# Fitting a minibinder to a bacterial GIY-YIG domain

An exposed strand edge offers backbone hydrogen bonds, nonpolar patches need covering, and charged side chains need either water or a partner. This site, on a bacterial GIY-YIG domain-containing protein, presented all three to a 64-residue minibinder. The structures and binding outcomes described here were all computed, and none was checked by experiment.

Target sequence: MNIVDMCKREKELTLDFQLNIDKWATINDEVKNIVSKEWFCIKFLNEEGNGINEEISKVPDDVGGVYIFLLKPNIIPDLHLYIMYIGRVMRKKEFSLRKRCRDYLKDTRPKIMYMREVWGKDLYFYYLPIKDDKIVEKVENELIRVIIPPCNSQIPDRYVQIMPDQDAF

Starting binder: MIDELFDELERRVKRYRRELGLDEDDIFSIGEIEIDGIIIYTEIKQEPNGNIYQRLRFKPIEEQ

In silico complex, binder last:
Amino acid sequence: MNIVDMCKREKELTLDFQLNIDKWATINDEVKNIVSKEWFCIKFLNEEGNGINEEISKVPDDVGGVYIFLLKPNIIPDLHLYIMYIGRVMRKKEFSLRKRCRDYLKDTRPKIMYMREVWGKDLYFYYLPIKDDKIVEKVENELIRVIIPPCNSQIPDRYVQIMPDQDAF
Amino acid sequence: MIDELFDELERRVKRYRRELGLDEDDIFSIGEIEIDGIIIYTEIKQEPNGNIYQRLRFKPIEEQ
Repeated sequence: MNIVDMCKREKELTLDFQLNIDKWATINDEVKNIVSKEWFCIKFLNEEGNGINEEISKVPDDVGGVYIFLLKPNIIPDLHLYIMYIGRVMRKKEFSLRKRCRDYLKDTRPKIMYMREVWGKDLYFYYLPIKDDKIVEKVENELIRVIIPPCNSQIPDRYVQIMPDQDAF
Repeated sequence: MIDELFDELERRVKRYRRELGLDEDDIFSIGEIEIDGIIIYTEIKQEPNGNIYQRLRFKPIEEQ
């Protein structure tokens, strides 16, 4: 089901994104320095939308890190900065950024299924390799805290209508 | 990367306000597109502290 079909079924859909300058100003200095580096990027799905993009071979298979699913809708060409989801992978026990990205194809969590099935063809996987698992956890926690992406699972489902809009409009 | 995203969004919001002749406090809409019977656009609100809220909206075109 694409976004057009879903919009017709639900009558109206919204996605809320925020750039919170107040929260960003409180970000831990070490984390800020780390995330200010240039990130690597691949397109998430292939052109057909039924499998992983061939660019997955560029993603390291031997290191963890932090990643962002960034939405770049084809039908609104001048708009971006739609951070849908922030995640991490720790390199413990042979897990990796590449394996984690592939796992999203089969992930059954409702918010991840929504993100993949509705938006997958417009998603880009931005990633930052990080060897130290303690730093990985710290970076992800800080980014989620200050950005609050609509698809992260820390907000209960009854509040996630692709929020964080209770006080903004 | 993320600092640059913040700066880019702020520059675009400022540009849109200038081009549209809007007050600083106004909520405004940009990017309106009609496709396959739906309207897609973004509502933007900026607070005095610089916080930017974007609501991407999708709704059917009503027939009259």

In the starting model, the binder's third strand paired with the target strand running from L13 to L19. Its helix lay against target L19, I21, W24 and L81, while its first two strands reached the target loop around I75.

## The sheet and the facing helix

Trial 1 combined I38L, K45Y and F58W, and predicted binding was impaired. On the binder's second strand, L38 kept target V4 and C7 but lost K8, while Y45 gave up the lysine's contacts with target A168 and F169. On the third strand, the larger W58 reached target M6 but left W119. Any of these losses could have mattered, and the changes were dropped.

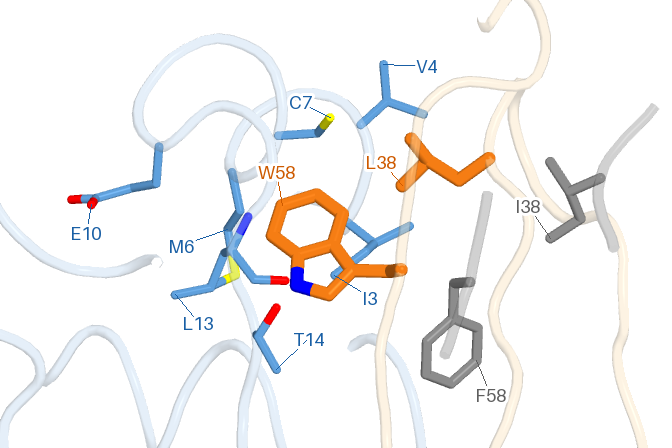
F58W and I38L are shown near target V4, M6, C7 and L13, with old side chains gray, new ones orange and target residues blue. Throughout, dashed lines are the polar contacts of just the one model drawn; the description keeps to bonds found in a majority of the models.

Trial 2 introduced Y16R, I40Q and N49V; relative to the starting design, computed binding deteriorated. Binder I40 had rested on target I75 and I76, whereas the polar glutamine reached only I75. Valine could not reproduce the hydrogen bond from binder loop residue N49 to target D22, and R16 on the binder helix found no stable partner. The starting design stayed.

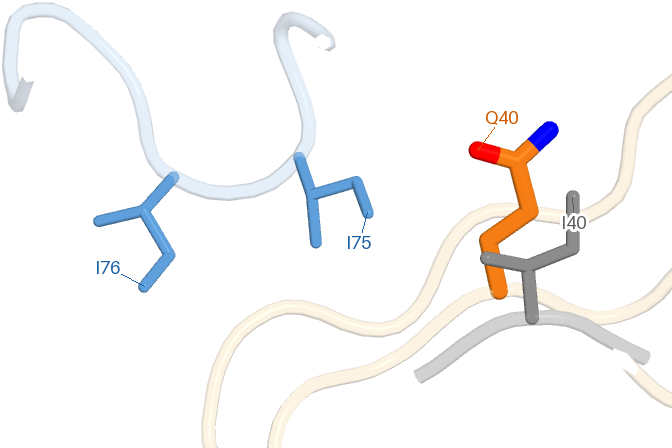
I40Q is shown beside target I75 and I76.

In trial 3, my read on F6W, K45L and N51M was a predicted loss in affinity. Binder F6 had nestled among target L19, I21 and W24, while binder K45 and N51 had hydrogen-bonded to the target backbone. The replacements added bulk or removed polar groups, but the variant could not be placed reliably, so its contacts offered no explanation. It was set aside.

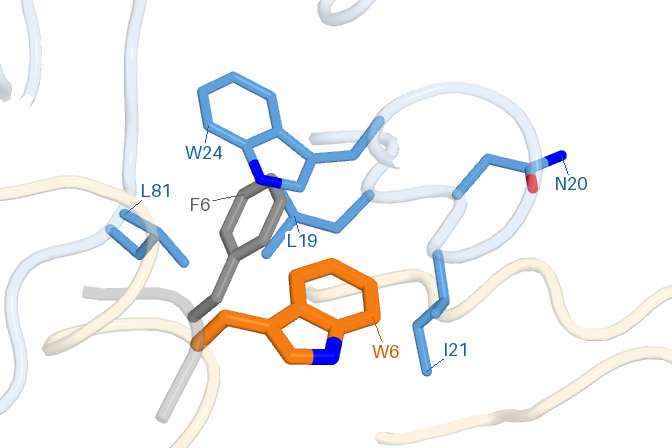
F6W is shown with target L19, I21, W24 and L81.

In trial 4, E19F, I33R and K59R together seemed favorable to binding in the model. On the binder's first strand, I33 had leaned on target I75. Arginine instead formed a salt bridge with target D122 and a hydrogen bond to the backbone of target P73, plausibly a good use of its long, charged side chain. Binder F19 made no lasting contact, and R59 lost the lysine's contact with target E12. No change was isolated, and all three entered the best design so far.

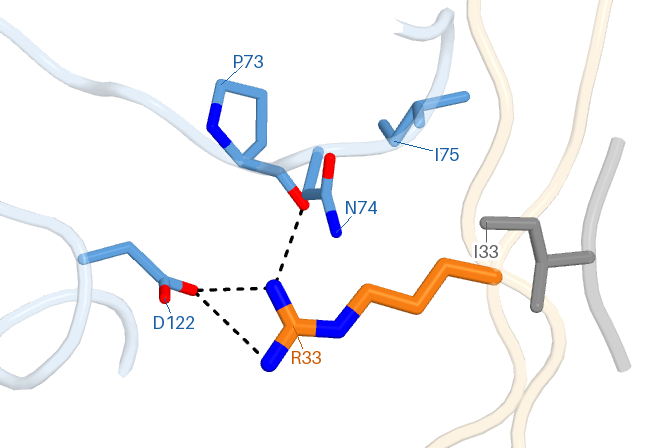
I33R is shown near target P73, I75 and D122, with the old binder laid onto the new pose.

Trial 5 tried R33L, D36K and E47R, and predicted binding was severely impaired. Binder L33 only grazed target I76 and could not replace the arginine's bonds to target P73 and D122, which may have contributed. Binder K36 merely brushed target V4, and binder R47 remained unengaged. None was kept.

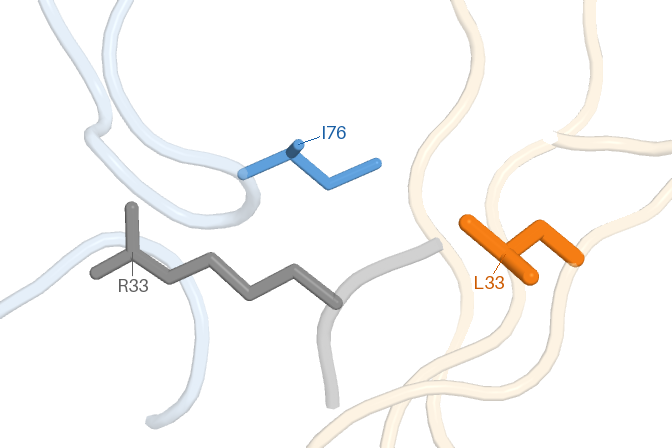
R33L is shown beside target I76, with the old binder laid onto the new pose.

Trial 6 brought E10F, Y53T and Q54G; against the best design so far, computed binding deteriorated sharply. On the binder's third strand, T53 kept target Q18 but lost F169. Binder G54 still paired with the backbone of target F17, but had no side chain for target Y82, and glycine also tends to destabilize strands. New packing by binder F10 on target L19 and I21 apparently could not compensate, and the set was discarded.

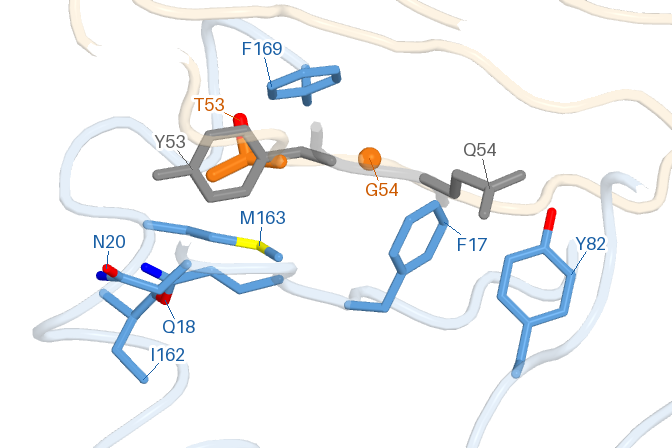
Y53T and Q54G are shown with target F17, Q18, Y82 and F169.

For trial 7, with E8Q, L9A and R33I, the prediction read as a loss in affinity. Binder L9 had covered target L19, L79 and L81, whereas the short alanine scarcely reached L19. Binder I33 returned to target I75 at the expense of the salt bridge, and binder Q8 only skimmed target L81. Lost packing and lost charge pairing were both plausible causes, and the trial 4 design stood.

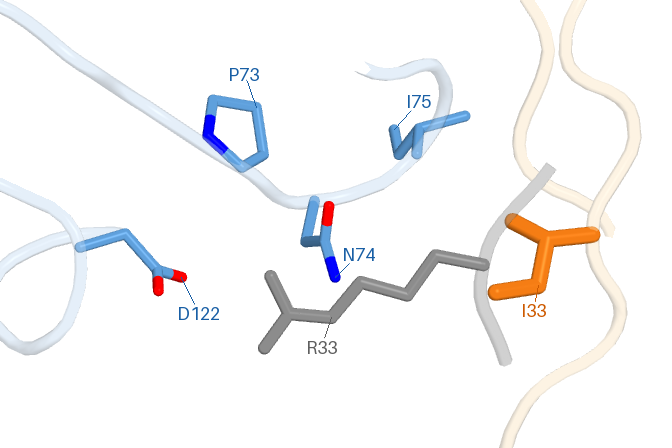
R33I is shown near target P73, I75 and D122.

## The helix beside target H80 and L81

In trial 8, L5Y, E47N and N49Y seemed unfavorable to modelled binding. Binder Y5 retained the leucine's contact with target L81, hydrogen-bonded to its backbone and reached target I83. Binder N47 and Y49 held no stable contacts, while binder M1 and R12 lost hydrogen bonds to target K37 and D78. Local gains may thus have been paid for elsewhere, and the changes were dropped.

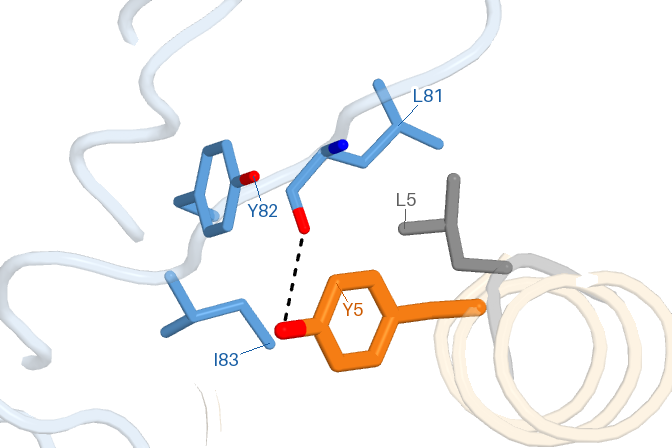
L5Y is shown with target L81, Y82 and I83.

Trial 9 combined L5M, I27P and F28Y, and predicted binding was greatly improved. Binder M5 lay against target H80 as well as L81, and the pose shifted, bringing binder M1 onto target L81 and binder F6 onto target I21. Flexible, unbranched methionine may have let the helix settle differently. Binder P27 and Y28 had no lasting target contacts, though they could have influenced the fold. All three were carried into the best design so far.

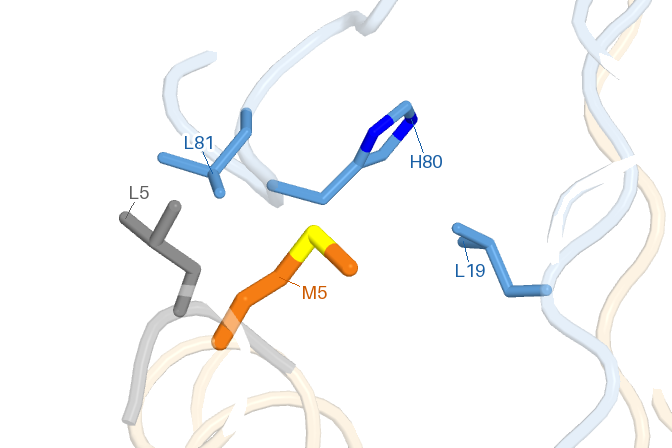
L5M is shown with target L19, H80 and L81.

Trial 10 restored starting residues through M5L, R33I and R59K; computed binding deteriorated steeply. Binder L5 touched target L70, L81 and I83 but left H80, and binder M1 lost target L81. Binder K59 gained a salt bridge with target E12. Binder R33 had only brushed the target since the pose shifted, so its earlier salt bridge could not explain this result. The trial 9 design was retained.

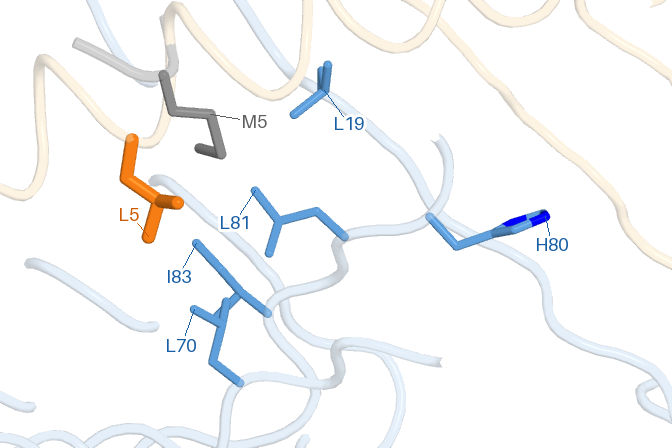
M5L is shown among target L70, H80, L81 and I83.

## The second strand and the paired edge

My read on trial 11, with D3Q, I38L and E43D, was a large predicted loss in affinity. Binder Q3 left target S36 but hydrogen-bonded to W24, binder L38 added target I3, and binder D43 kept target F169. These local contacts did not explain the drop, although binder M1, M5 and F6 each lost some packing. The changes were not kept.

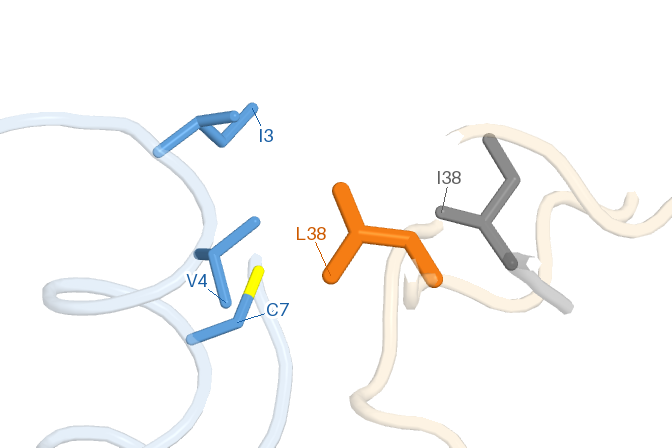
I38L is shown beside target I3, V4 and C7, with the old binder laid onto the new pose.

In trial 12, I40Y, Y53L and R55N appeared strongly unfavorable to predicted binding. Binder R55 had stretched across target T14, D16 and F169, forming a salt bridge with D16. The short, neutral asparagine offered only a hydrogen bond to that aspartate. Binder L53 also lost target F169, binder Y40 stayed on target I75, and the pose moved. Weaker side-chain support along the paired strand was a likely contributor, and the variant was set aside.

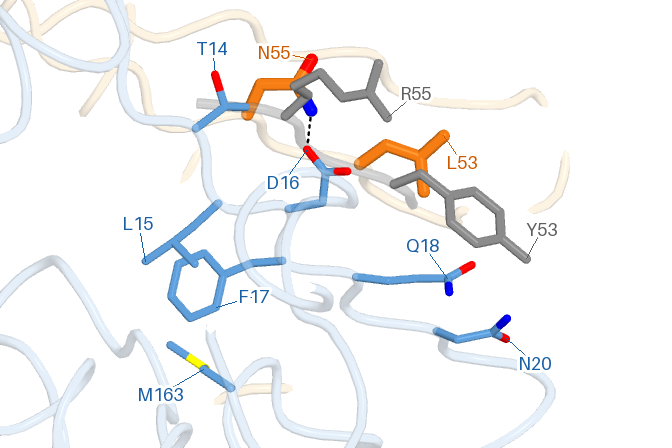
R55N and Y53L are shown along target T14, D16 and Q18.

Trial 13 made R12E, I52H and R55L, and modelled binding was heavily impaired. Binder R12 and R55 had formed salt bridges with target D78 and D16, respectively. Both vanished, and binder E12 put a negative charge near an aspartate. Binder H52 kept its backbone bond to target L19 but lost the isoleucine's packing there. Poorer charge matching probably played a part, and nothing was carried forward.

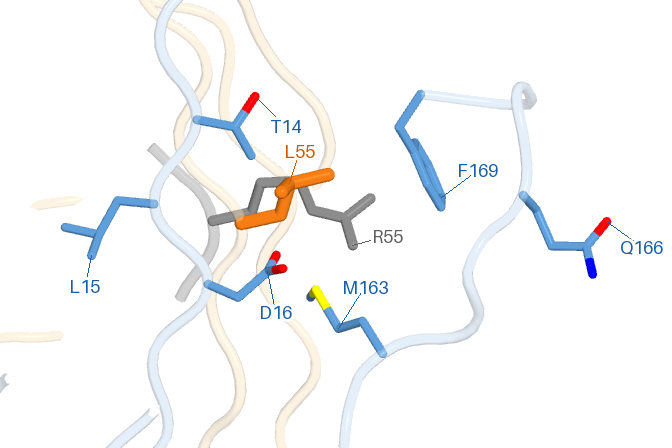
R55L is shown with target T14, L15, D16 and F169.

Trial 14 introduced I52W, R55Y and E63W; relative to the best design so far, computed binding fell sharply. Binder W52 lost both backbone pairing and packing with target L19 as the pose shifted, suggesting that the bulky ring fitted poorly. Binder Y55 touched target D16 but could not pair with its charge, and binder W63 found no partner. This set was dropped.

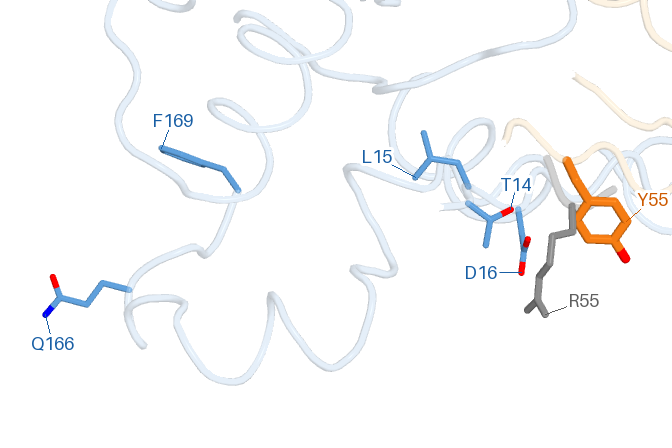
R55Y is shown near target T14, D16 and F169.

## Along the helix to the target loop around D78

For trial 15, with M1F, V13Y and R55V, the prediction pointed to a large loss in affinity. Binder F1 kept target W39 and Y126 but lost the methionine's reach to L70 and L81. Binder Y13 gained target L19, while binder V55 surrendered the salt bridge to target D16. The pose also changed, making the causes hard to separate, and the variant was discarded.

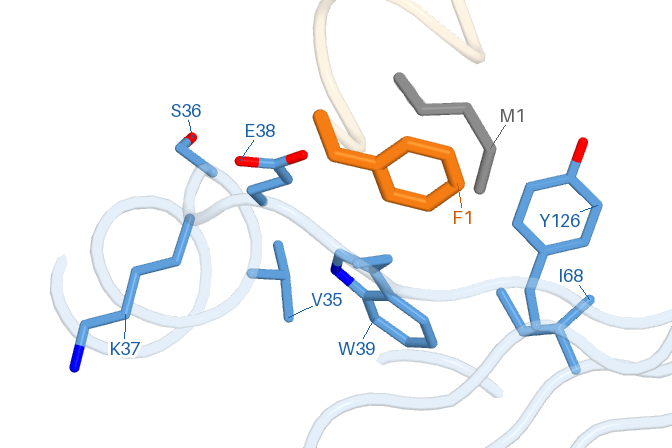
M1F is shown among target V35, W39, I68 and Y126.

In trial 16, M5I, F6L and R33V seemed highly unfavorable to binding in the model. Binder L6 held target L19 and W24 but lost I21 and V146, which the broader phenyl ring had reached. Binder I5 traded target H80 for L70 and I83, and binder V33 hardly met target I75. Binder R12 also lost its salt bridge, perhaps because the helix sat differently. None of the changes stayed.

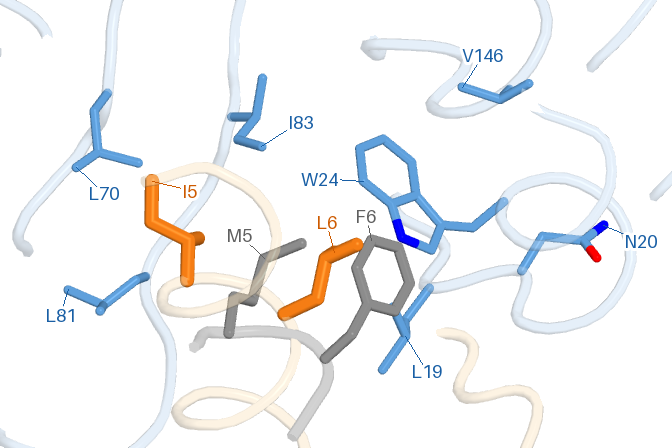
F6L and M5I are shown with target L19, W24, L81 and V146.

Trial 17 combined R12W, D36S and I44M, and predicted binding was much impaired. Binder W12 lay against target L79 and Y82 but could not replace the arginine's salt bridge to target D78. Binder M44 lost the isoleucine's contact with target L79, while binder S36 remained marginal. Added aromatic surface apparently did not offset these losses, and the set was dropped.

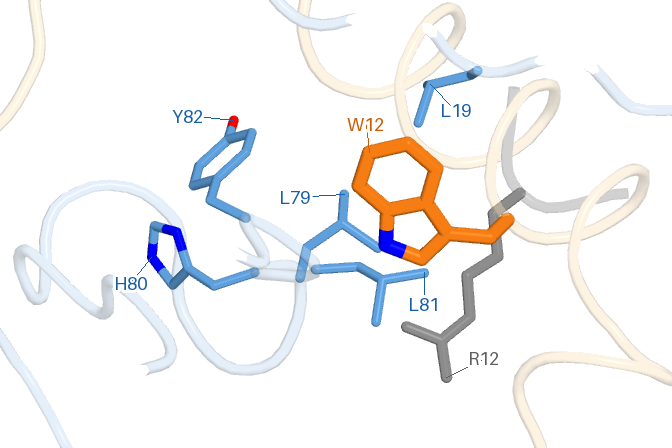
R12W is shown near target L79, H80 and Y82, with the old binder laid onto the new pose.

Trial 18 brought M5Q, Y16A and Q54I; against the best design so far, computed binding deteriorated. Binder I54 kept its backbone pairing with target F17 and touched target L79 and H80, but lacked the glutamine's hydrogen bonds to H80 and Y82. Binder A16 lost target P77. Binder Q5 still touched target H80 and L81, so those contacts alone seemed insufficient, and binder R12 lost its salt bridge. These changes were not kept.

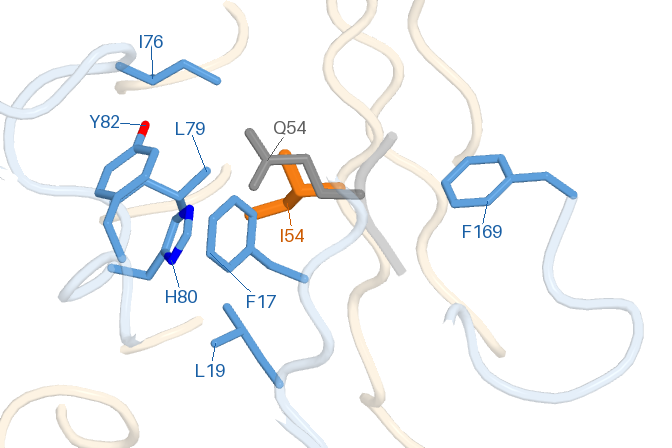
Q54I is shown with target F17, L79, H80 and Y82.

## The whole interface

The best design overall came from trial 9 and was predicted to bind far better than the start. It carried L5M, E19F, I27P, F28Y, I33R and K59R.

Final binder: MIDEMFDELERRVKRYRRFLGLDEDDPYSIGEREIDGIIIYTEIKQEPNGNIYQRLRFRPIEEQ

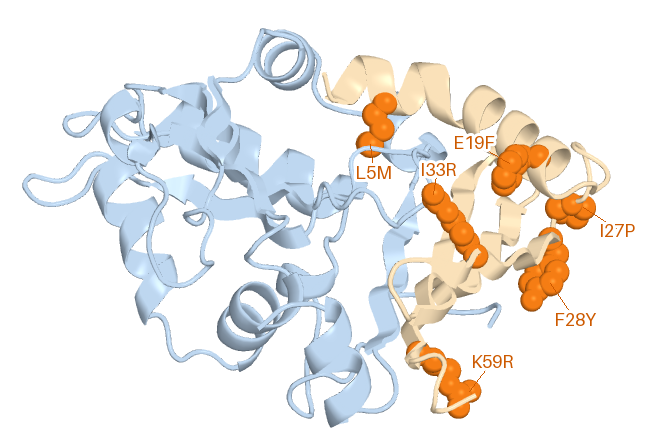
The final complex is shown with the target pale blue, the binder pale orange and side chains that differ from the start as orange spheres.

Because changes always came in groups, preferences at single positions remained inferences. The predictions favored a binder strand paired to the target backbone through I52, Q54, L56 and F58. Along it, they favored a moderately sized nonpolar residue at 52, an aromatic at 53, a hydrogen-bonding side chain at 54 and arginine at 55, facing target D16.

Along the binder's N-terminus and helix, they favored flexible methionines at 1 and 5, phenylalanine at 6 and leucine at 9 over the target's nonpolar surface, with arginine at 12 facing target D78. Every variant that replaced binder R33 also fared worse, although its final contacts did not show why.

The predictions argued against removing these arginines, trimming well-packed side chains, swapping binder I38 for leucine, or placing tryptophan at binder positions 6, 12, 52 or 58. Overall, they favored close nonpolar fit beside an intact strand pairing, with positive charges meeting the target's aspartates.